Side-chain substitutions in a minibinder directed at a PadR family regulator

The target was a bacterial PadR family transcriptional regulator, or possibly one domain of it, with the sequence: MLEVHMPADALPKLTPEQAEMLVLSVLAEGPSYGYAISKSVAARSGGMFSMGPAKLYPMLARLEKQGLISPSWEVVRAEGAGEGSTGRRRKWYTLSDRGRHRLGQHVAAHRRFTSLIDSFIAPREGLPA

The starting design was a three-helix minibinder of 63 residues: SEEEVLEAWAAELGVNDDEEGKAKLEADRKKAEEDGKLEKRLAKLRAMLDQYRREAAEEEEEQ

Co-folded model of the target and the binder:
Amino acid sequence: MLEVHMPADALPKLTPEQAEMLVLSVLAEGPSYGYAISKSVAARSGGMFSMGPAKLYPMLARLEKQGLISPSWEVVRAEGAGEGSTGRRRKWYTLSDRGRHRLGQHVAAHRRFTSLIDSFIAPREGLPA
Amino acid sequence: SEEEVLEAWAAELGVNDDEEGKAKLEADRKKAEEDGKLEKRLAKLRAMLDQYRREAAEEEEEQ
Repeated sequence: MLEVHMPADALPKLTPEQAEMLVLSVLAEGPSYGYAISKSVAARSGGMFSMGPAKLYPMLARLEKQGLISPSWEVVRAEGAGEGSTGRRRKWYTLSDRGRHRLGQHVAAHRRFTSLIDSFIAPREGLPA
Repeated sequence: SEEEVLEAWAAELGVNDDEEGKAKLEADRKKAEEDGKLEKRLAKLRAMLDQYRREAAEEEEEQ
């Protein structure tokens, strides 16, 4: 099994808006939690970006405060629940209706911008592949 | 680490890593200190980082 290797000098920087769009996109596919979201962003980008906990978790807190994502806690019971075990909690997020709308605005703006740029750099006849 | 906590603070504010963003972070830090909420704010940020470590350990244990 090969570990994904990123070049030291090739990491793109995302604006806060771009990072938000990626996180909301992951949640549009289903509920998730912080570490899983981080892994999904890294996997989908082929390792080009990673969102460490110092960037991702405070963003999730901000999105929650804005009502864009909704938290729920999975209570994970220890084996042998009646034997003095204590449960652990995993905080899950679900994209809210407001969050879906915000994601739609991000996507539309991005596609409009990309289409505009593409019209300036559309493929030209005779250019090498 | 202190670097991670500061990064988390900036991310919660949603500021870029530029001079304007650094100024906003410093202003927010000073406001928290003046309001007597600095320690509470730092504890909250550290708890977020601890949550990450727990989730990562749980998932790596599954693999």

The site centred on a helical stretch of the target bearing P53, A54, K55, Y57 and P58, flanked by the rings of Y33 and Y35 and by the strand residues R88 and R90. The binder met it with its first and third helices, while a loop lay against the target's P16. All structures and outcomes here were computed, and no statement about binding was checked by experiment. Each round was compared with the baseline, the best design up to that point.

Round 1. V5->L changed a first-helix position with no persistent target contact. E59->A removed a third-helix glutamate that hydrogen-bonded to the target's Y33, lay against Y35 and formed a salt bridge with K39. The modelled complex suggested tighter binding, and the variant became the baseline. L5 stayed clear of the target, and A59 kept only the contact with Y35. The glutamate's polar bonds may not have repaid the cost of shedding its water, although L5 could also have helped by stabilising the helix.

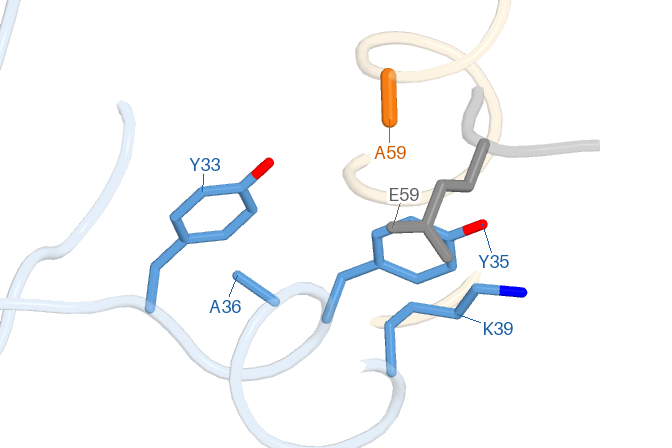
E59->A beside the target's Y33, Y35 and K39, with the old side chain in gray, the new in orange and target residues in blue. Each close-up shows one of several predicted models, with close polar atoms joined by dashes; the description keeps to bonds found in a majority of the models.

Round 2. A10->L altered a first-helix residue off the interface, and N16->D altered the loop residue resting on the target's P16. The computed result was a loss of binding relative to the baseline. L10 made no lasting contact and D16 still met P16, so the contacts did not explain the loss. Neither substitution was kept.

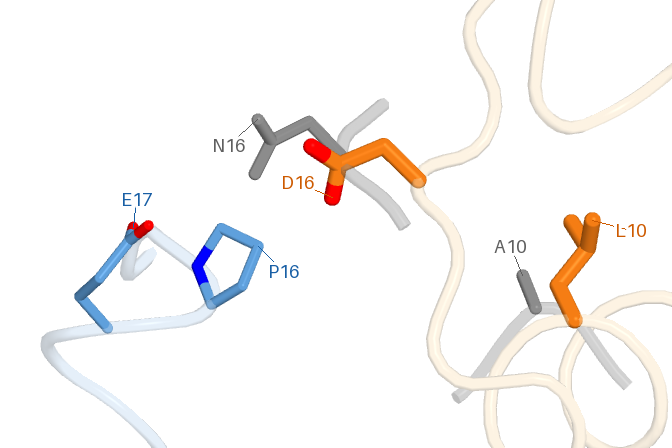
N16->D and A10->L, with the target's P16 and E17.

Round 3. E7->W replaced a first-helix residue touching the target's A54. E55->Y replaced a third-helix glutamate that lay among the target's Y33, Y35 and Y57, hydrogen-bonding to Y57 and the backbone of Y35. In predicted binding, the variant fell far short of the baseline and was dropped. It could not be placed reliably on the target, perhaps because the rings were too bulky or because the glutamate's hydrogen bonds were gone.

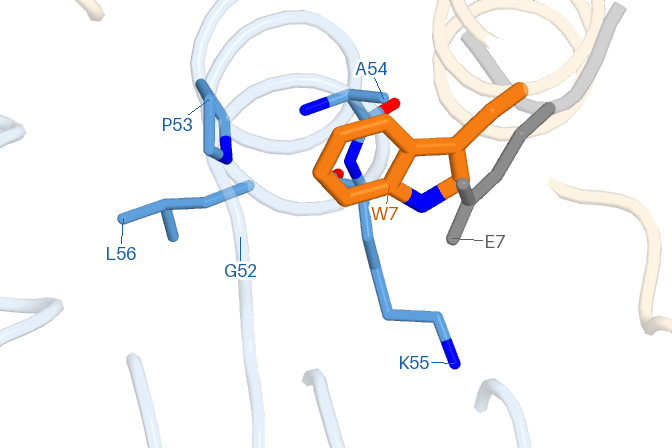
E7->W near the target's A54 and K55, with the variant laid onto the earlier design's pose.

Round 4. E3->V changed a first-helix residue without a stable target contact, and D17->S changed a loop residue that grazed the target's K13. The model suggested looser binding, and the baseline stood. The variant's position on the target was uncertain. Removing a negative charge near K13 may have mattered, as may valine's poor fit to a helix.

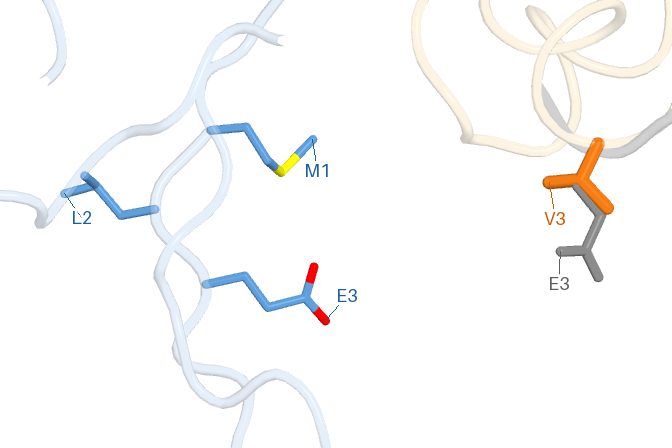
E3->V, with the target's M1, L2 and E3.

Round 5. E12->K reversed a first-helix charge at the edge of the target's P58 and R62, while E55->M removed the glutamate bonded to the target's Y35 backbone and Y57. The predicted result was a large loss of binding, and both were discarded. No dependable arrangement of the complex emerged. Lysine might have repelled R62, and methionine, though similar in length to glutamate, is a poor hydrogen-bond acceptor.

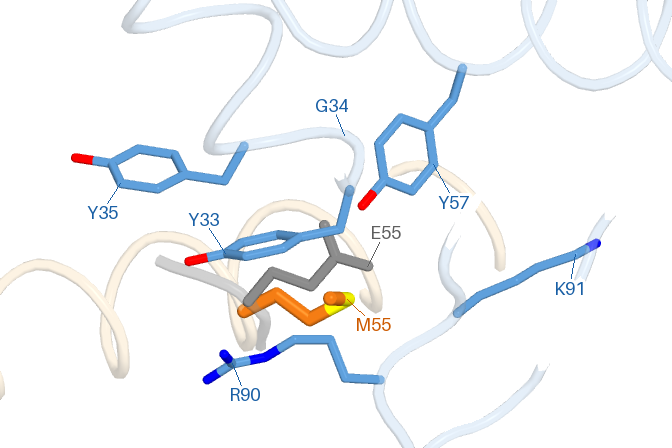
E55->M among the target's Y33, G34, Y35 and Y57.

Round 6. Y52->E replaced a third-helix ring lying against the target's Y35, P53 and Y57, and E55->D shortened the glutamate anchored at Y35 and Y57. The variant's computed binding underperformed the baseline, which was retained. E52 still touched P53 and Y57, and D55 kept a hydrogen bond to Y57, but neither reached Y35 and the contact with Y33 disappeared. Both side chains were probably too small to span this aromatic surface.

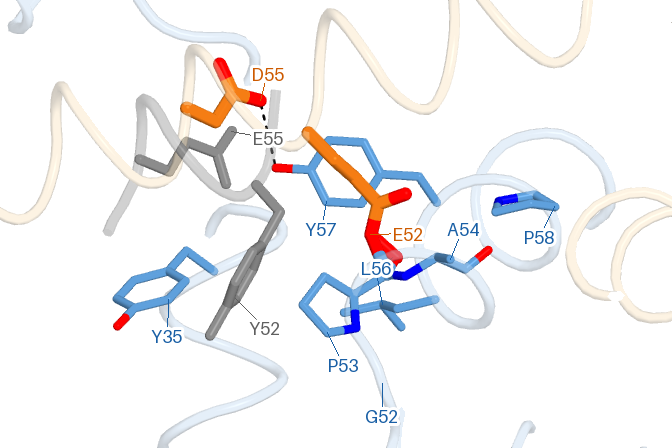
Y52->E and E55->D beside the target's Y35, P53 and Y57.

Round 7. M48->Q and L49->I altered third-helix neighbours, the first covering the target's Y57 and P58 and the second P53 and A54. The modelled complex indicated weaker binding, so neither was adopted. I49 preserved the leucine's contacts and the binder's E4 reached A54, but Q48 touched only P58. A polar amide plausibly suited this nonpolar patch less well, although isoleucine's branching may also have strained the helix.

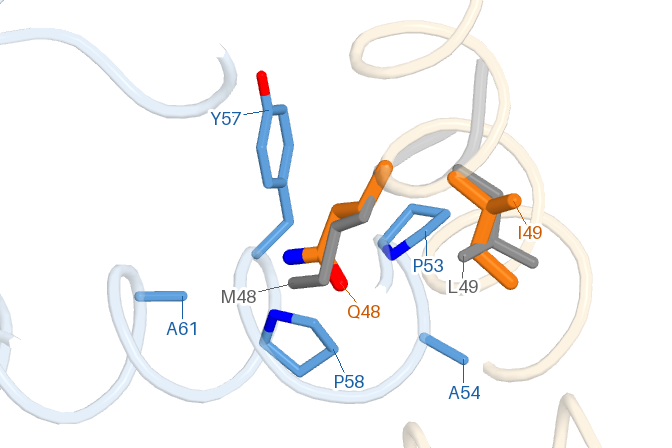
M48->Q and L49->I facing the target's P53, A54, Y57 and P58.

Round 8. N16->G removed the loop side chain on the target's P16, and Q51->Y replaced a third-helix residue touching the target's Y57. The prediction was a gain in binding, and this variant became the baseline. G16 only brushed P16, whereas Y51 reached the target's W73 and hydrogen-bonded to the backbone of K91. The binder's E60 gained a hydrogen bond to Y35 and its A8 met P58, while its M48, L49 and Y52 lost touch with Y57, P53 and Y35, respectively. The tyrosine's reach was a plausible cause, but glycine may equally have eased the turn of the loop.

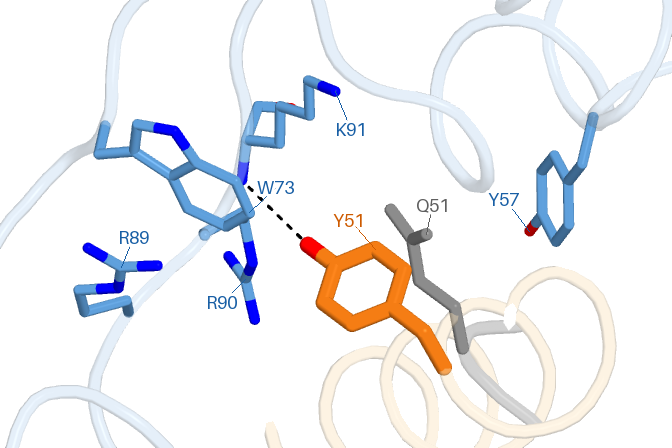
Q51->Y with the target's Y57, W73 and K91.

Round 9. E20->D in the second helix and D50->E in the third exchanged acidic residues that had no regular contact with the target. The variant's predicted binding roughly paralleled the baseline, which stayed in place. Both positions remained off the interface, as suited a change that preserved charge and altered only length.

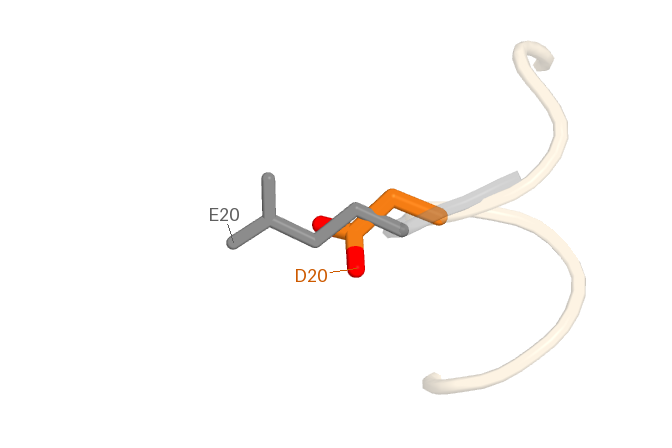
E20->D, with no target residue close enough to be drawn.

Round 10. E12->D shortened a residue bordering the target's P58, A61 and R62, and Y51->E removed the ring that met the target's W73 and K91. The model suggested much looser binding, and the pair was set aside. D12 no longer reached A61, and the binder's A8 lost P58. E51 touched Y57 and formed a salt bridge with R88, which apparently could not offset the lost ring contacts, the shorter residue at position 12, or both.

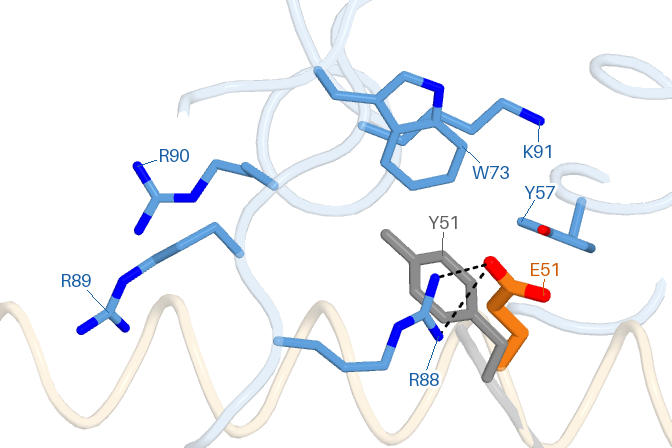
Y51->E with the target's Y57, W73, R88 and K91.

Round 11. E4->L and A8->V placed larger or more hydrophobic groups on the first helix, where E4 skimmed the target's A54 and A8 sat against P58. The computed outcome was a loss of binding, leaving the baseline unchanged. L4 remained marginal, V8 touched both A54 and P58, and the binder's Y51 and E55 met Y57. However, the binder's D17 lost the salt bridge it had by then formed with the target's K13. Valine may have wedged the helix away from a close fit.

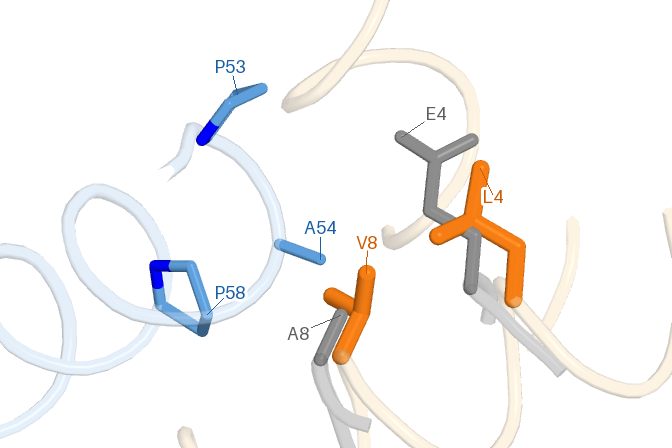
A8->V and E4->L opposite the target's P53, A54 and P58.

Round 12. E55->I replaced the glutamate, which now touched the target's Y33 and hydrogen-bonded to the backbone of G34 and Y35. A56->I enlarged its neighbour on Y35. Predicted binding greatly underperformed the baseline, and neither substitution survived. The complex could not be modelled with confidence. Isoleucine cannot accept those hydrogen bonds, and adjacent branched residues may also have disturbed the helix.

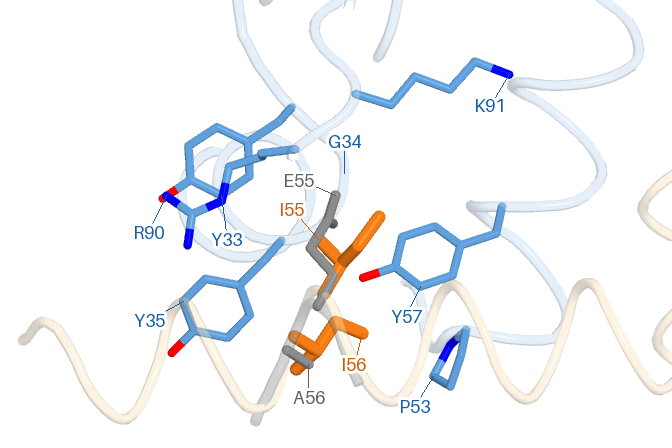
E55->I and A56->I near the target's Y33, G34, Y35 and Y57, with the variant laid onto the earlier design's pose.

Round 13. E12->Q neutralised the residue near the target's P58, A61 and R62, and A59->E restored the original glutamate where alanine lay on the target's Y35. The modelled complex pointed to far weaker binding, and the baseline held. Q12 lost A61 and the binder's A8 lost P58. E59 touched Y33 and Y35, hydrogen-bonded to Y33 and paired with R90. As in round 1, more polar bonds at this position did not accompany a better prediction.

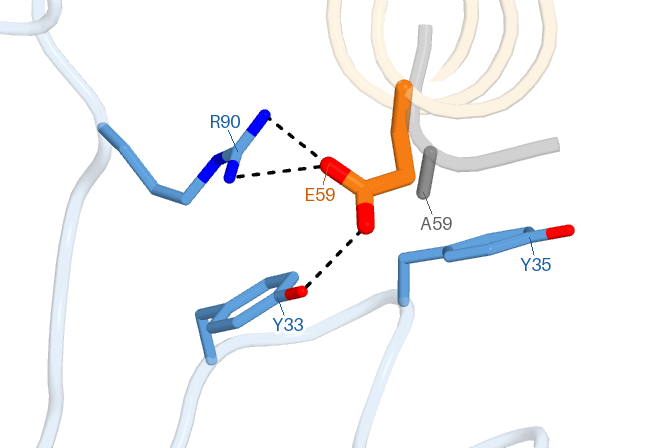
A59->E with the target's Y33, Y35 and R90.

Round 14. L13->Y changed a first-helix residue in slight contact with the target's R62, and D17->E lengthened the loop residue paired with the target's K13. The result was a predicted loss of binding, so both were rejected. Y13 still only grazed R62 and E17 kept the salt bridge, leaving no explanation in the contacts.

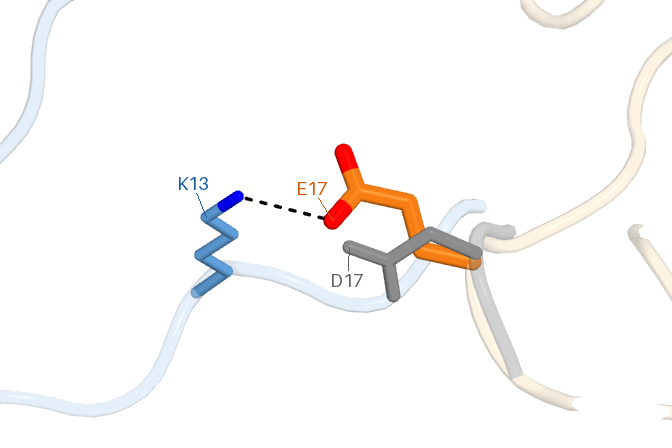
D17->E and the target's K13.

Round 15. A8->E replaced the alanine on the target's P58, and G16->L replaced the glycine that brushed the target's P16. The variant's computed binding fell well below the baseline, and it was not carried forward. The binder shifted, with E8 lying along the target's G52, P53 and A54 and hydrogen-bonding to the A54 backbone, and L16 clear of the target. The third helix gained contacts, but the binder's E7 lost A54 and K55, and its A11 lost K55. As with valine, a larger residue at position 8 may have displaced the first helix, though losing the loop glycine could also have contributed.

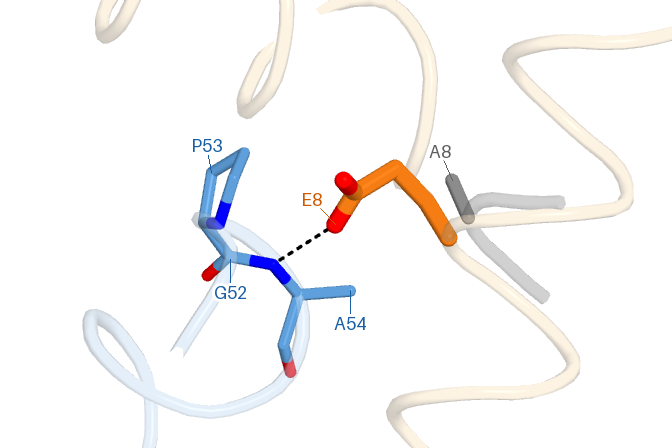
A8->E beside the target's G52, P53 and A54, with the old binder laid onto the new pose.

Round 16. E4->H altered the residue skimming the target's A54, and E60->V replaced a third-helix glutamate that touched and hydrogen-bonded to the target's Y35. The model suggested essentially unchanged binding, and the baseline was kept. H4 remained peripheral, and V60 lay on Y35 without the hydrogen bond, which therefore seemed dispensable.

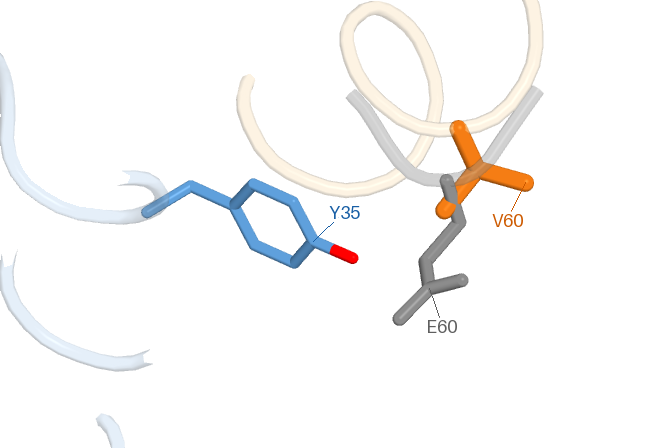
E60->V against the target's Y35.

Round 17. L42->K changed a third-helix residue away from the target, and A59->E again replaced the alanine on the target's Y35. The prediction was a large loss of binding, and the variant was abandoned. K42 stayed off the interface. E59 again engaged Y33, Y35 and R90, and the binder's Y51 met Y57, but its E62 lost a salt bridge with R90. The glutamates may have competed for that arginine, or lysine may have weakened the binder's core. Taken with rounds 1 and 13, this favoured alanine at position 59, although that change was never tested alone.

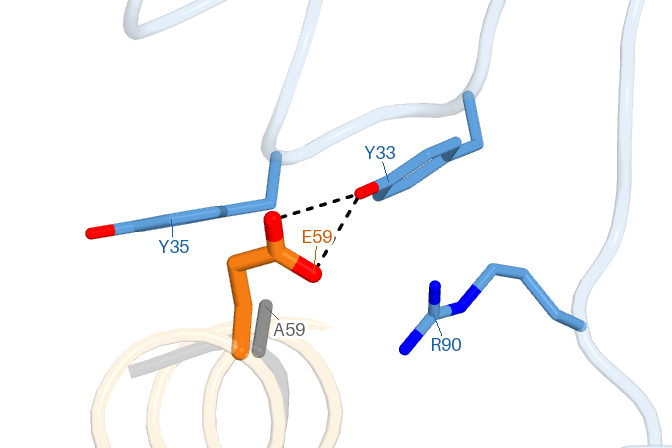
A59->E beside the target's Y33, Y35 and R90.

Round 18. A10->K changed a first-helix residue with no lasting target contact, and A56->D replaced the alanine against the target's Y35. The variant's predicted binding outperformed the baseline, and both substitutions were kept. K10 remained off the interface, while D56 touched Y35 and Y57 and hydrogen-bonded to Y57. The binder's M48 regained Y57, its R53 met the target's P53, and its E62 paired with R88. Meanwhile its Y51 lost W73 and K91, and its E55 lost Y33. A short acceptor between the target's tyrosines probably reseated the third helix, though a contribution from K10 could not be excluded.

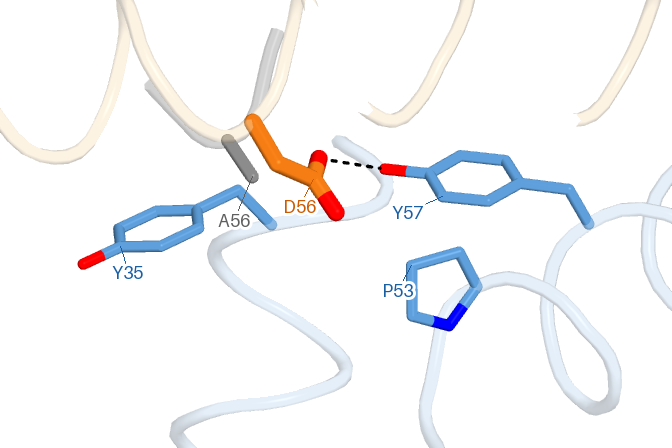
A56->D with the target's Y35, P53 and Y57.

The round 18 variant was the best design overall, with a confidently modelled interface and far better predicted binding than the start. It carried V5->L, A10->K, N16->G, Q51->Y, A56->D and E59->A: SEEELLEAWKAELGVGDDEEGKAKLEADRKKAEEDGKLEKRLAKLRAMLDYYRREDAEAEEEQ

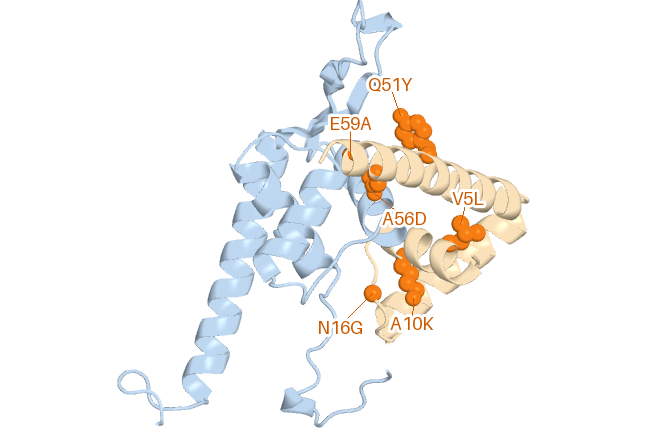
The whole final complex, with the target in pale blue, the binder in pale orange and side chains that differ from the start as orange spheres.

Because substitutions came in pairs, the preferences at individual positions remained inferences. The predictions favoured a binder that covered the target's P53, A54, Y57 and P58 with nonpolar or aromatic groups, supplied by M48, L49 and Y52, and fitted closely against P58 with the small A8 and A11. At the target's Y35 and Y57 they favoured a short hydrogen-bond acceptor at binder position 56 and alanine at 59, while position 60 tolerated glutamate or valine. Acidic residues suited the rim, where the binder's D17 paired with the target's K13, E58 with R88, and E62 with R88 and R90. Glycine at 16 and tyrosine at 51 accompanied a predicted gain, although neither held a firm contact in the final model.

The predictions disfavoured larger residues at binder position 8, polar replacements for M48 or Y52, and glutamate at 51 or 59, even where it formed a salt bridge. Every variant that replaced the binder's E12 or E55 also fared worse, so both were best left as glutamate, though neither was among the final model's main contacts.